Biochemist: What is the target, and where does the binder sit?

Structural biologist: It is a DUF177 domain-containing protein from Boudabousia liubingyangii, possibly just one domain. The site spans strands, an acidic helix and a leucine-rich loop. All structures and outcomes here are computed, not measured by experiment.

Biochemist: The target sequence is: MLIPIAQILREPQVPHDLELDLDVTEDWRTEYAHFVPGIYPLDLTVTASDGGVLVHAQTELDYQAECSRCVTEFEVPVEIELSEYYTTEARVAAALEEGDEDAENWPTHNGESFDLLPRLREEAILALPLLPLCEPDCEGLCADCGEPYRDLPEDHEHEVLDPRMAALKDFFKDSES

The starting helical minibinder is: DDEEIVIMFKEIQKVVKEIRDYLKSSKNSEKAKKLFKQNNKLRKILKILKEEGKLSDESKKIVKNAIKSLKELENK

Predicted starting complex, target first:
């Protein structure tokens, strides 16, 4: 997703607002959750500063996941925001020569454009939860019957008998009474 | 263990978000450059935590330093 900046670079410290369409593809996913593929509105502000560009991006994406506690599949929106500074290859090279090894990971532009997608996708993936929950207070499943607690009546009860205890019950017979 | 990792991930995400919000409104390029570098390291730490489920002592120090930087900004 290349954003042209040649004209922006000629207007230092002037913010430029862009409204773009973001194409979310099937590879925007983790093991536990994935964004719903499709076209989403994306707001982008780009400001030239000190030979680079300050970038702020904002969108709201829908993701699907399986709840970690009750195994219910759900779909919810999440706000994705990125704030980044795209520098130049020359500055990366200079910083590397000065011993700043982190500089190899700085994002760059080439004077004509920068690619927003790698950083935006990375930010979106990092916004996905490690432990997805269908609700913040999800109680999960009843250990005895395997049903979500929210689907069970308040007065439901199960015999509190571990299968291993059941197998050993004849060993621990009550007294010969 | 898993619960501790989730809490740590959420706290670091919160720090990343707060730095991002400051950077959105900031015009001070020297503080902004430091904060961009700190946030870049925090995003890598989140990736490592997500993939490996643990953080080194060096990574924890980086998180602490980023929180200190935020507190210094709030002091103004």
């Amino acid at each position: 997703m290349l954003i042209p900046i040649a004209q922006i670079l000629r207007e230092p410290q002037v913010p430029h607002d862009l409204e773009l369409d973001l194409d979310v593809t099937e590879d925007w996913r983790t093991e536990y959750a994935h964004f719903v593929p499709g076209i989403y509105p994306l707001d982008l502000t780009v400001t030239a500063s000190d030979g680079g560009v300050l970038v702020h991006a904002q969108t709201e994406l829908d993701y699907q996941a399986e709840c970690s506690r009750c195994v219910t599949e759900f779909e919810v929106p999440v706000e994705i925001e990125l704030s980044e500074y795209y520098t130049t290859e020359a500055r990366v090279a200079a910083a590397l020569e000065e011993g700043d090894e982190d500089a190899e990971n700085w994002p760059t532009h080439n004077g004509e454009s920068f690619d927003l997608l790698p950083r935006l996708r990375e930010e979106a993936i990092l916004a996905l939860p490690l432990l997805p929950l269908c609700e913040p207070d999800c109680e999960g499943l009843c250990a005895d019957c395997g049903e979500p607690y929210r689907d069970l009546p308040e007065d439901h009860e199960h015999e509190v008998l571990d299968p291993r205890m059941a197998a050993l019950k004849d060993f621990f017979k009550d007294s010969e009474s | 263990d898993d619960e501790e990792i989730v809490i740590m991930f959420k706290e670091i995400q919160k720090v990343v978000k707060e730095i991002r919000d400051y950077l959105k409104s900031s015009k001070n390029s020297e503080k902004a450059k430091k904060l961009f570098k700190q946030n870049n390291k925090l995003r890598k730490i989140l990736k490592i935590l997500k993939e490996e489920g643990k953080l080194s002592d060096e990574s924890k120090k980086i998180v602490k330093n980023a929180i200190k930087s935020l507190k210094e900004l709030e002091n103004k």

The first variant combines Val16→Ile and Asn40→Lys. In the binder's first helix, Val16 grazes the target's Glu123; in its second, Asn40 hydrogen-bonds to the target's Arg119. These changes would impair recognition. True?

Structural biologist: True, predicted recognition suffers, and no reliable pose emerges. Lysine near Arg119 might be repelled, but either change could be responsible.

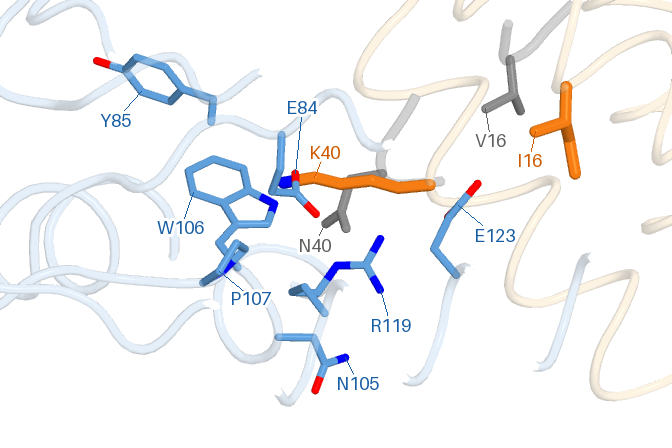
Asn40→Lys and Val16→Ile near the target's Arg119 and Glu123, with old side chains gray, new ones orange and target residues blue. Each close-up shows one of several predicted models, with close polar atoms joined by dashes; the text counts only contacts that most of the models share.

Biochemist: Next, Asn40→His with Arg43→Lys. Arg43 pairs with the target's Glu84 and Glu123 and lies against Leu126, close to Arg119. True or false: binding changes very little.

Structural biologist: False; predicted binding improves. His40 hydrogen-bonds to Glu84, while Lys43 keeps Glu123 and Leu126 without the nearby like charge. Either could help. This becomes the parent, the design that further changes build on.

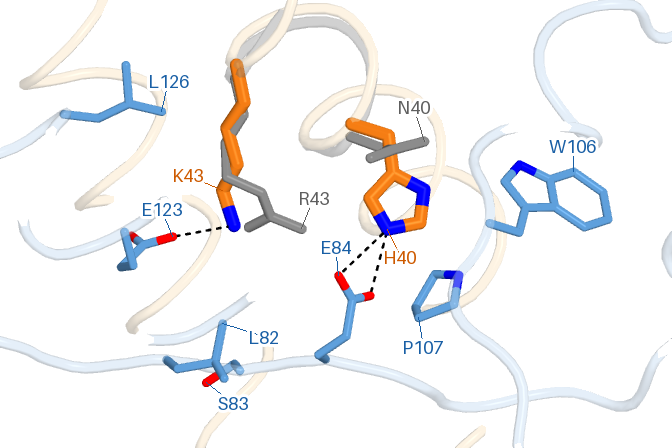
Arg43→Lys and Asn40→His by the target's Glu84, Glu123 and Leu126.

Biochemist: Ile5 brushes the target's Leu130, and Lys37 rests on its Trp106. Briefly: Ile5→Met plus Lys37→Leu, and binding?

Structural biologist: They impair it greatly in the prediction. With no dependable pose, contacts cannot say why.

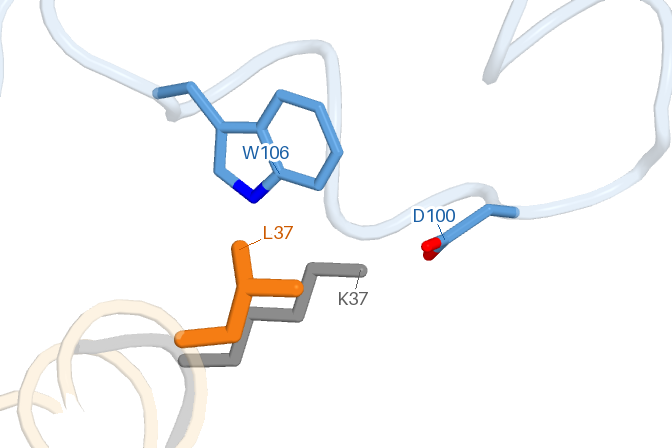
Lys37→Leu beside the target's Asp100 and Trp106.

Biochemist: Lys10, in the first helix, makes no lasting target contact. How should Lys10→Glu rank against the parent?

Structural biologist: Above it in predicted binding, so it is carried forward. Glu10 makes no lasting contact either. The binder's Asn28 now meets the target's Tyr85, but the contacts offer no clear explanation.

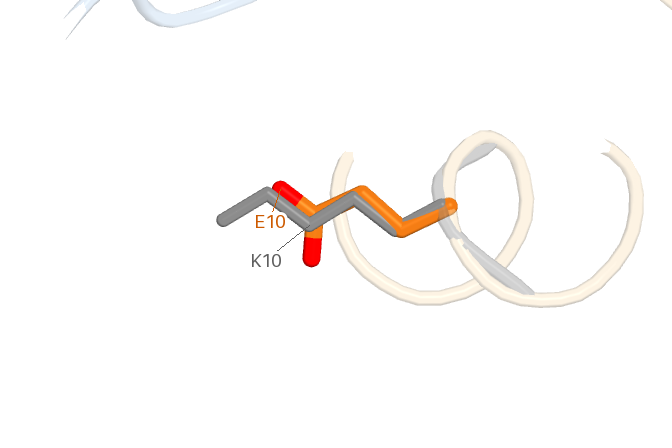
Lys10→Glu, with no target residue near enough to draw.

Biochemist: Lys37→Ile alone, replacing the lysine on the target's Trp106, would impair recognition. True?

Structural biologist: True, as modelled. Ile37 still touches Trp106, but the binder's His40 shifts its packing from the target's Glu84 to Pro107. Lysine may better suit the acidic surroundings.

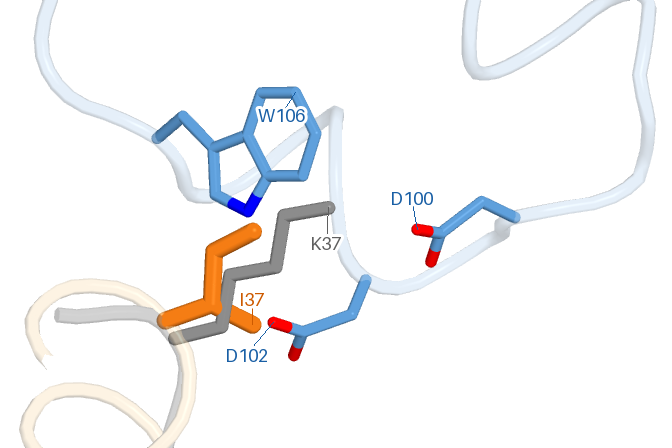
Lys37→Ile among the target's Asp100, Asp102 and Trp106.

Biochemist: Leu23 skims the target's His56 and Ser83, and His40 bonds to its Glu84. True or false: Leu23→Ser with His40→Arg makes little difference.

Structural biologist: False; computed binding deteriorates. Arg40 gains a salt bridge to Glu84 and a bond to Tyr85's backbone, yet the binder's Arg20 loses its backbone bond to Ser83. Perhaps the smaller Ser23 supports the first helix less well.

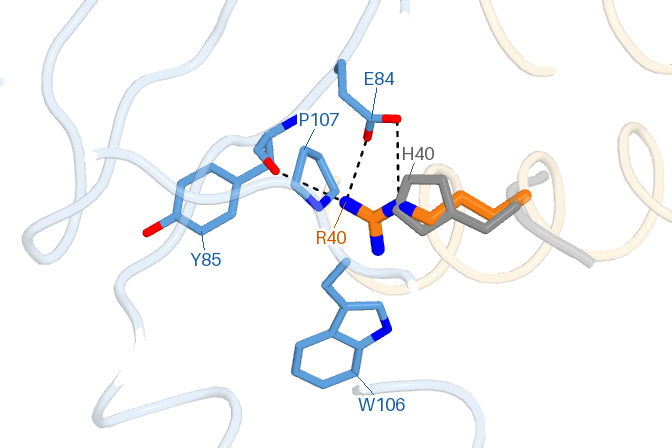
His40→Arg near the target's Glu84, Tyr85 and Trp106.

Biochemist: Lys43 contacts the target's Glu123 and Leu126. What does Lys43→Ile do to binding?

Structural biologist: It sharply impairs predicted binding. Isoleucine lies against the target's Glu122 and Leu126, but the Glu123 salt bridge disappears. This acidic helix probably needs a positive partner.

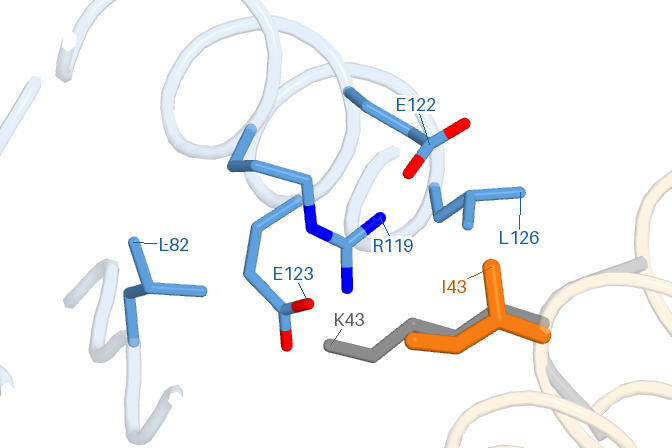
Lys43→Ile facing the target's Glu122, Glu123 and Leu126.

Biochemist: Asp21 sits near the target's like-charged Glu81, and Leu46 lightly touches its Leu126. Where does Asp21→Gln with Leu46→Phe rank?

Structural biologist: Far below the parent in predicted binding, with no trustworthy pose. Removing a repulsion sounds helpful, and phenylalanine may be too bulky, but their effects cannot be separated.

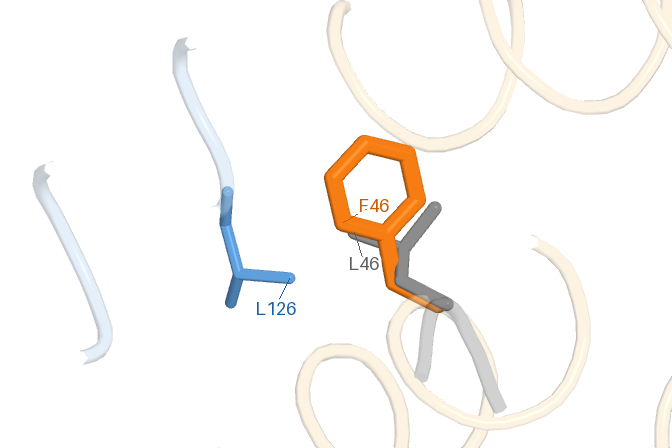
Leu46→Phe beside the target's Leu126.

Biochemist: Phe9 and Lys50 touch the target's Leu130, and Lys50 also bonds to its Ile125 backbone. Arg20 engages the target's Glu81 through Ser83, plus Glu123. Phe9→Leu, Arg20→Tyr and Lys50→Val would impair recognition. True?

Structural biologist: True, severely so in the model, which finds no convincing pose. Losing the charge and reach of Arg20 and Lys50 is a plausible cause.

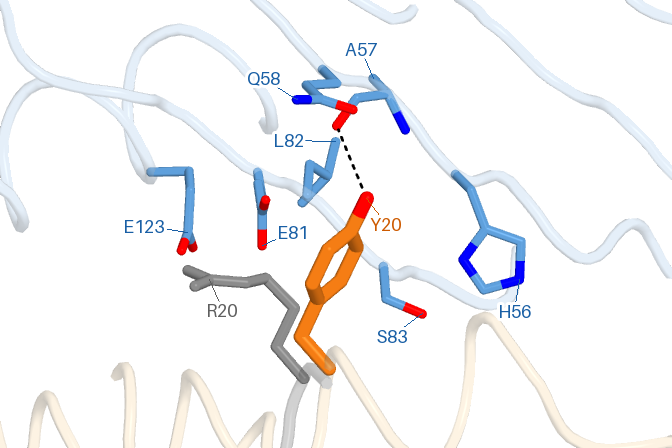
Arg20→Tyr near the target's Glu81, Ser83 and Glu123.

Biochemist: Now Arg20→Lys, Lys24→His and Lys44→Asp. Lys24 contacts the target's His56, and Lys44 grazes its Asn105. True or false: binding hardly changes.

Structural biologist: False; predicted binding weakens. Lys20 keeps the Glu123 salt bridge but not the one to Glu81, His24 loses a backbone bond to His56, and Asp44 makes no stable contact. Less positive charge may suit this acidic surface poorly.

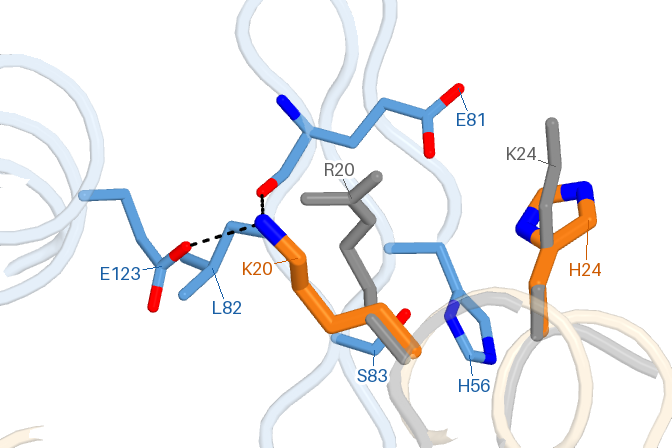
Arg20→Lys and Lys24→His by the target's His56, Glu81 and Glu123.

Biochemist: Lys41 pairs with the target's Asp102. Briefly: Arg20→Lys, Lys41→Leu and Lys44→Ile together, and binding?

Structural biologist: They are expected to impair it badly, and the pose is uncertain. Lost positive charge may again matter, though no change is isolated.

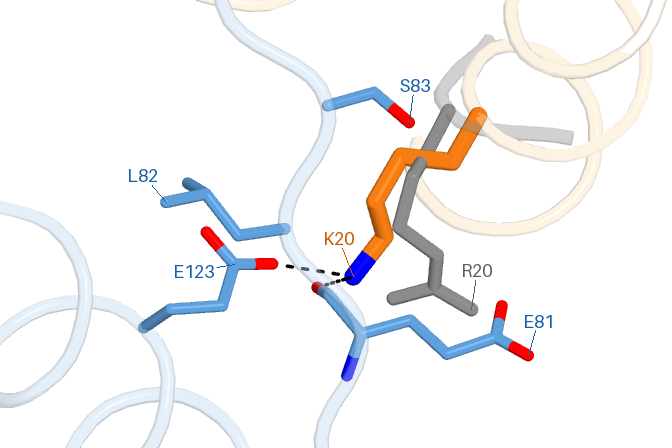
Arg20→Lys near the target's Glu81 and Glu123.

Biochemist: Gln13 bonds to the target's Leu126 backbone, while Lys41 and Lys50 hold its Asp102 and Ile125. How does Gln13→Glu, Lys41→Phe and Lys50→Met rank?

Structural biologist: Far below the parent, computationally, with no reliable placement. Each replacement gives up a hydrogen-bond donor, which could matter beside exposed backbone oxygens.

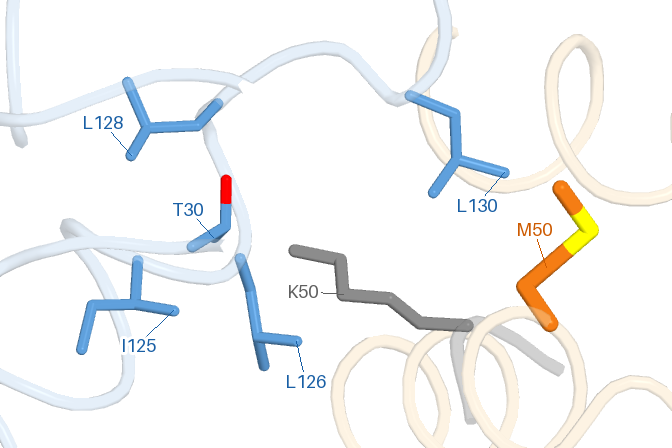
Lys50→Met, overlaid on the earlier design's pose, near the target's Ile125 and Leu130.

Biochemist: Val6 leans on the target's Leu131. Val6→Ala would impair recognition. True?

Structural biologist: Not true; predicted recognition improves, and this is the new parent. Ala6 keeps the Leu131 contact. Alanine favors helices and may fit more easily, though the contacts themselves reveal no reason.

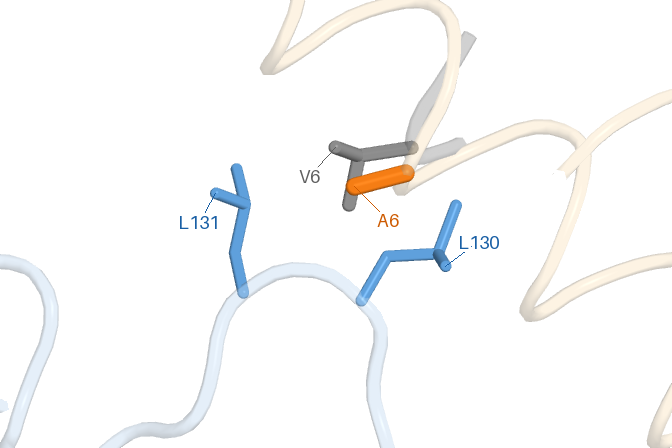
Val6→Ala beside the target's Leu130 and Leu131.

Biochemist: The binder's loop residue Asn28 now bonds to the target's Ser49, and Lys43 still pairs with its Glu123. True or false: Asn28→His with Lys43→Met has little effect.

Structural biologist: False; modelled binding deteriorates greatly, leaving no credible pose. Methionine cannot form the salt bridge, echoing isoleucine, but His28 could contribute too.

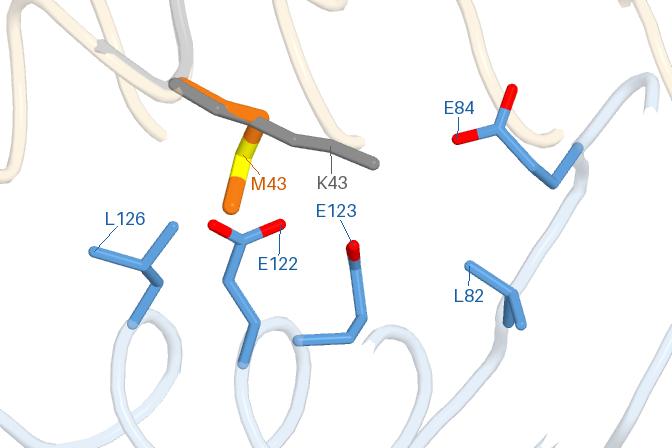
Lys43→Met, overlaid on the earlier design's pose, near the target's Glu123 and Leu126.

Biochemist: And Lys43→Trp alone, at that same contact with Glu123 and Leu126?

Structural biologist: It strongly impairs predicted binding. Like isoleucine, tryptophan touches the target's Glu122 and Leu126 without the salt bridge. Bulk apparently cannot replace charge.

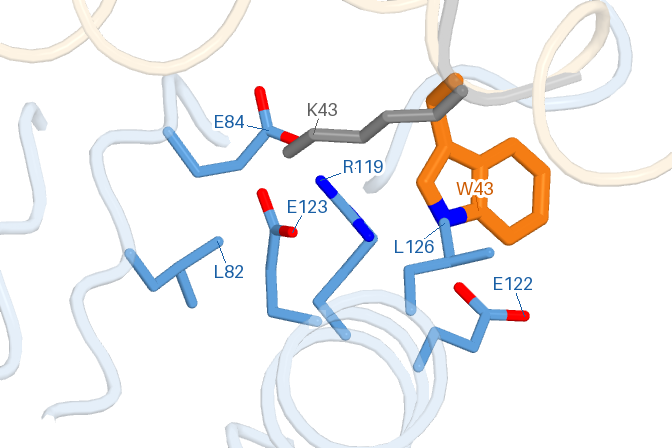
Lys43→Trp by the target's Glu122, Glu123 and Leu126.

Biochemist: Ile5 brushes the target's Leu130, Phe9 rests on it, and Asn39 has no consistent contact. How should Ile5→Leu, Phe9→Tyr and Asn39→Leu rank?

Structural biologist: Above the parent in predicted binding, so all are kept. Tyr9 retains Leu130 and adds a hydrogen bond to the target's Leu126 backbone. Leu5 and Leu39 only graze the target. The binder's Lys50 gains bonds to the target's Tyr32 and Leu128 backbone, and Lys17 pairs with its Glu81, while Lys41 stops packing against Asp102. The hydroxyl may help, but the credit belongs to the set.

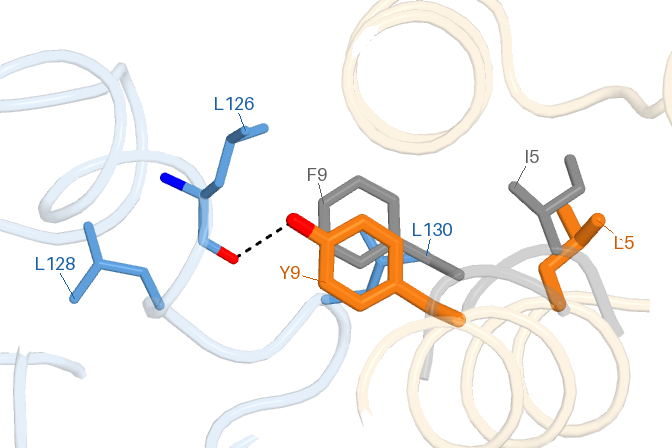
Phe9→Tyr and Ile5→Leu near the target's Leu126 and Leu130.

Biochemist: Tyr9→Ala, replacing that partner of Leu126 and Leu130, would impair recognition. True?

Structural biologist: True, by prediction. Ala9 loses both contacts, and the binder's Lys50 trades its bonds with the target's Tyr32 and Ile125 for one to Leu126. Tyrosine seems to anchor this end, though the variant cannot distinguish ring from hydroxyl.

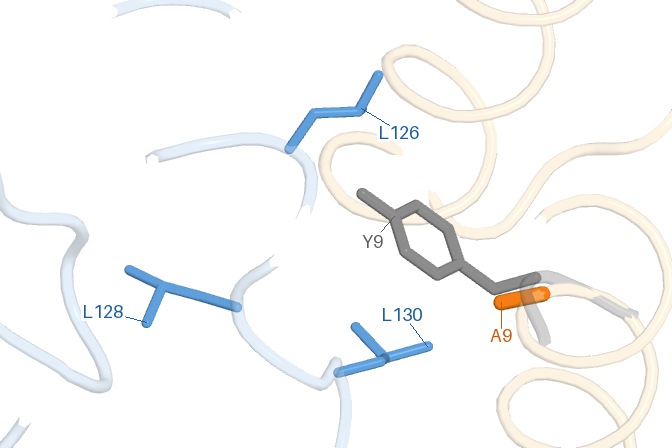
Tyr9→Ala by the target's Leu126, Leu128 and Leu130.

Biochemist: Lys76, at the binder's tip, has no lasting target contact. True or false: Lys76→Gln changes binding very little.

Structural biologist: True; predicted binding is about level, presumably because Gln76 also stays clear. The parent stands.

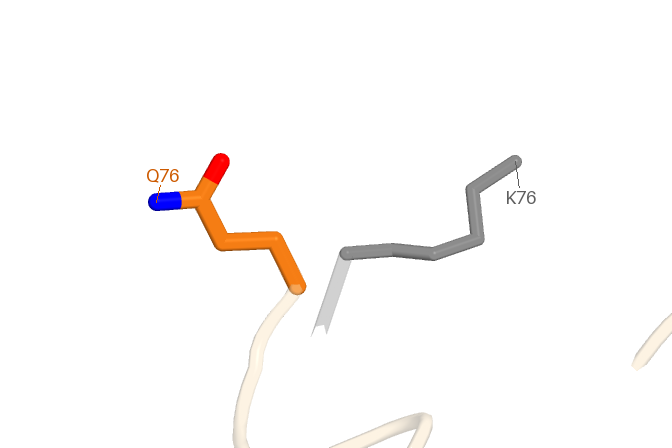
Lys76→Gln, with no target residue within drawing range.

Biochemist: Which design is best overall?

Structural biologist: The one carrying Ile5→Leu, Val6→Ala, Phe9→Tyr, Lys10→Glu, Asn39→Leu, Asn40→His and Arg43→Lys. Its predicted binding is far better than the start's, with a confidently modelled interface.

Its sequence is: DDEELAIMYEEIQKVVKEIRDYLKSSKNSEKAKKLFKQLHKLKKILKILKEEGKLSDESKKIVKNAIKSLKELENK

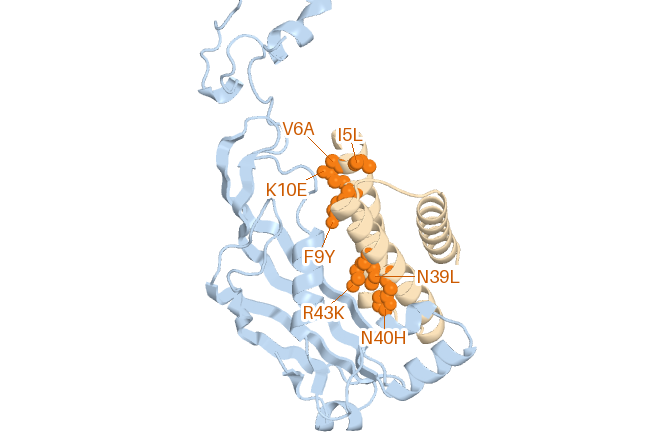
The final complex, with the target pale blue, the binder pale orange and side chains that differ from the start as orange spheres.

Biochemist: So what does this target want?

Structural biologist: The predictions favor positive side chains facing its acids, most clearly the binder's Lys43 at Glu123, with Arg20 spanning Glu81 and Glu123, and Lys37 near Asp100. They favor hydrogen-bond donors, the binder's Tyr9, Gln13 and Lys50, along the target's backbone from Ile125 to Leu128, and His40 at its Glu84. Nonpolar contact comes from a small Ala6 on the target's Leu131, Tyr9's ring on Leu130, and Phe36, which is never varied, across Leu54 and Tyr85. They disfavor hydrophobic replacements at binder positions 43 and 37, and shrinking position 9 to alanine. Stripping charge from binder positions 20, 41 or 50 also looks risky, although that evidence comes only from combined changes.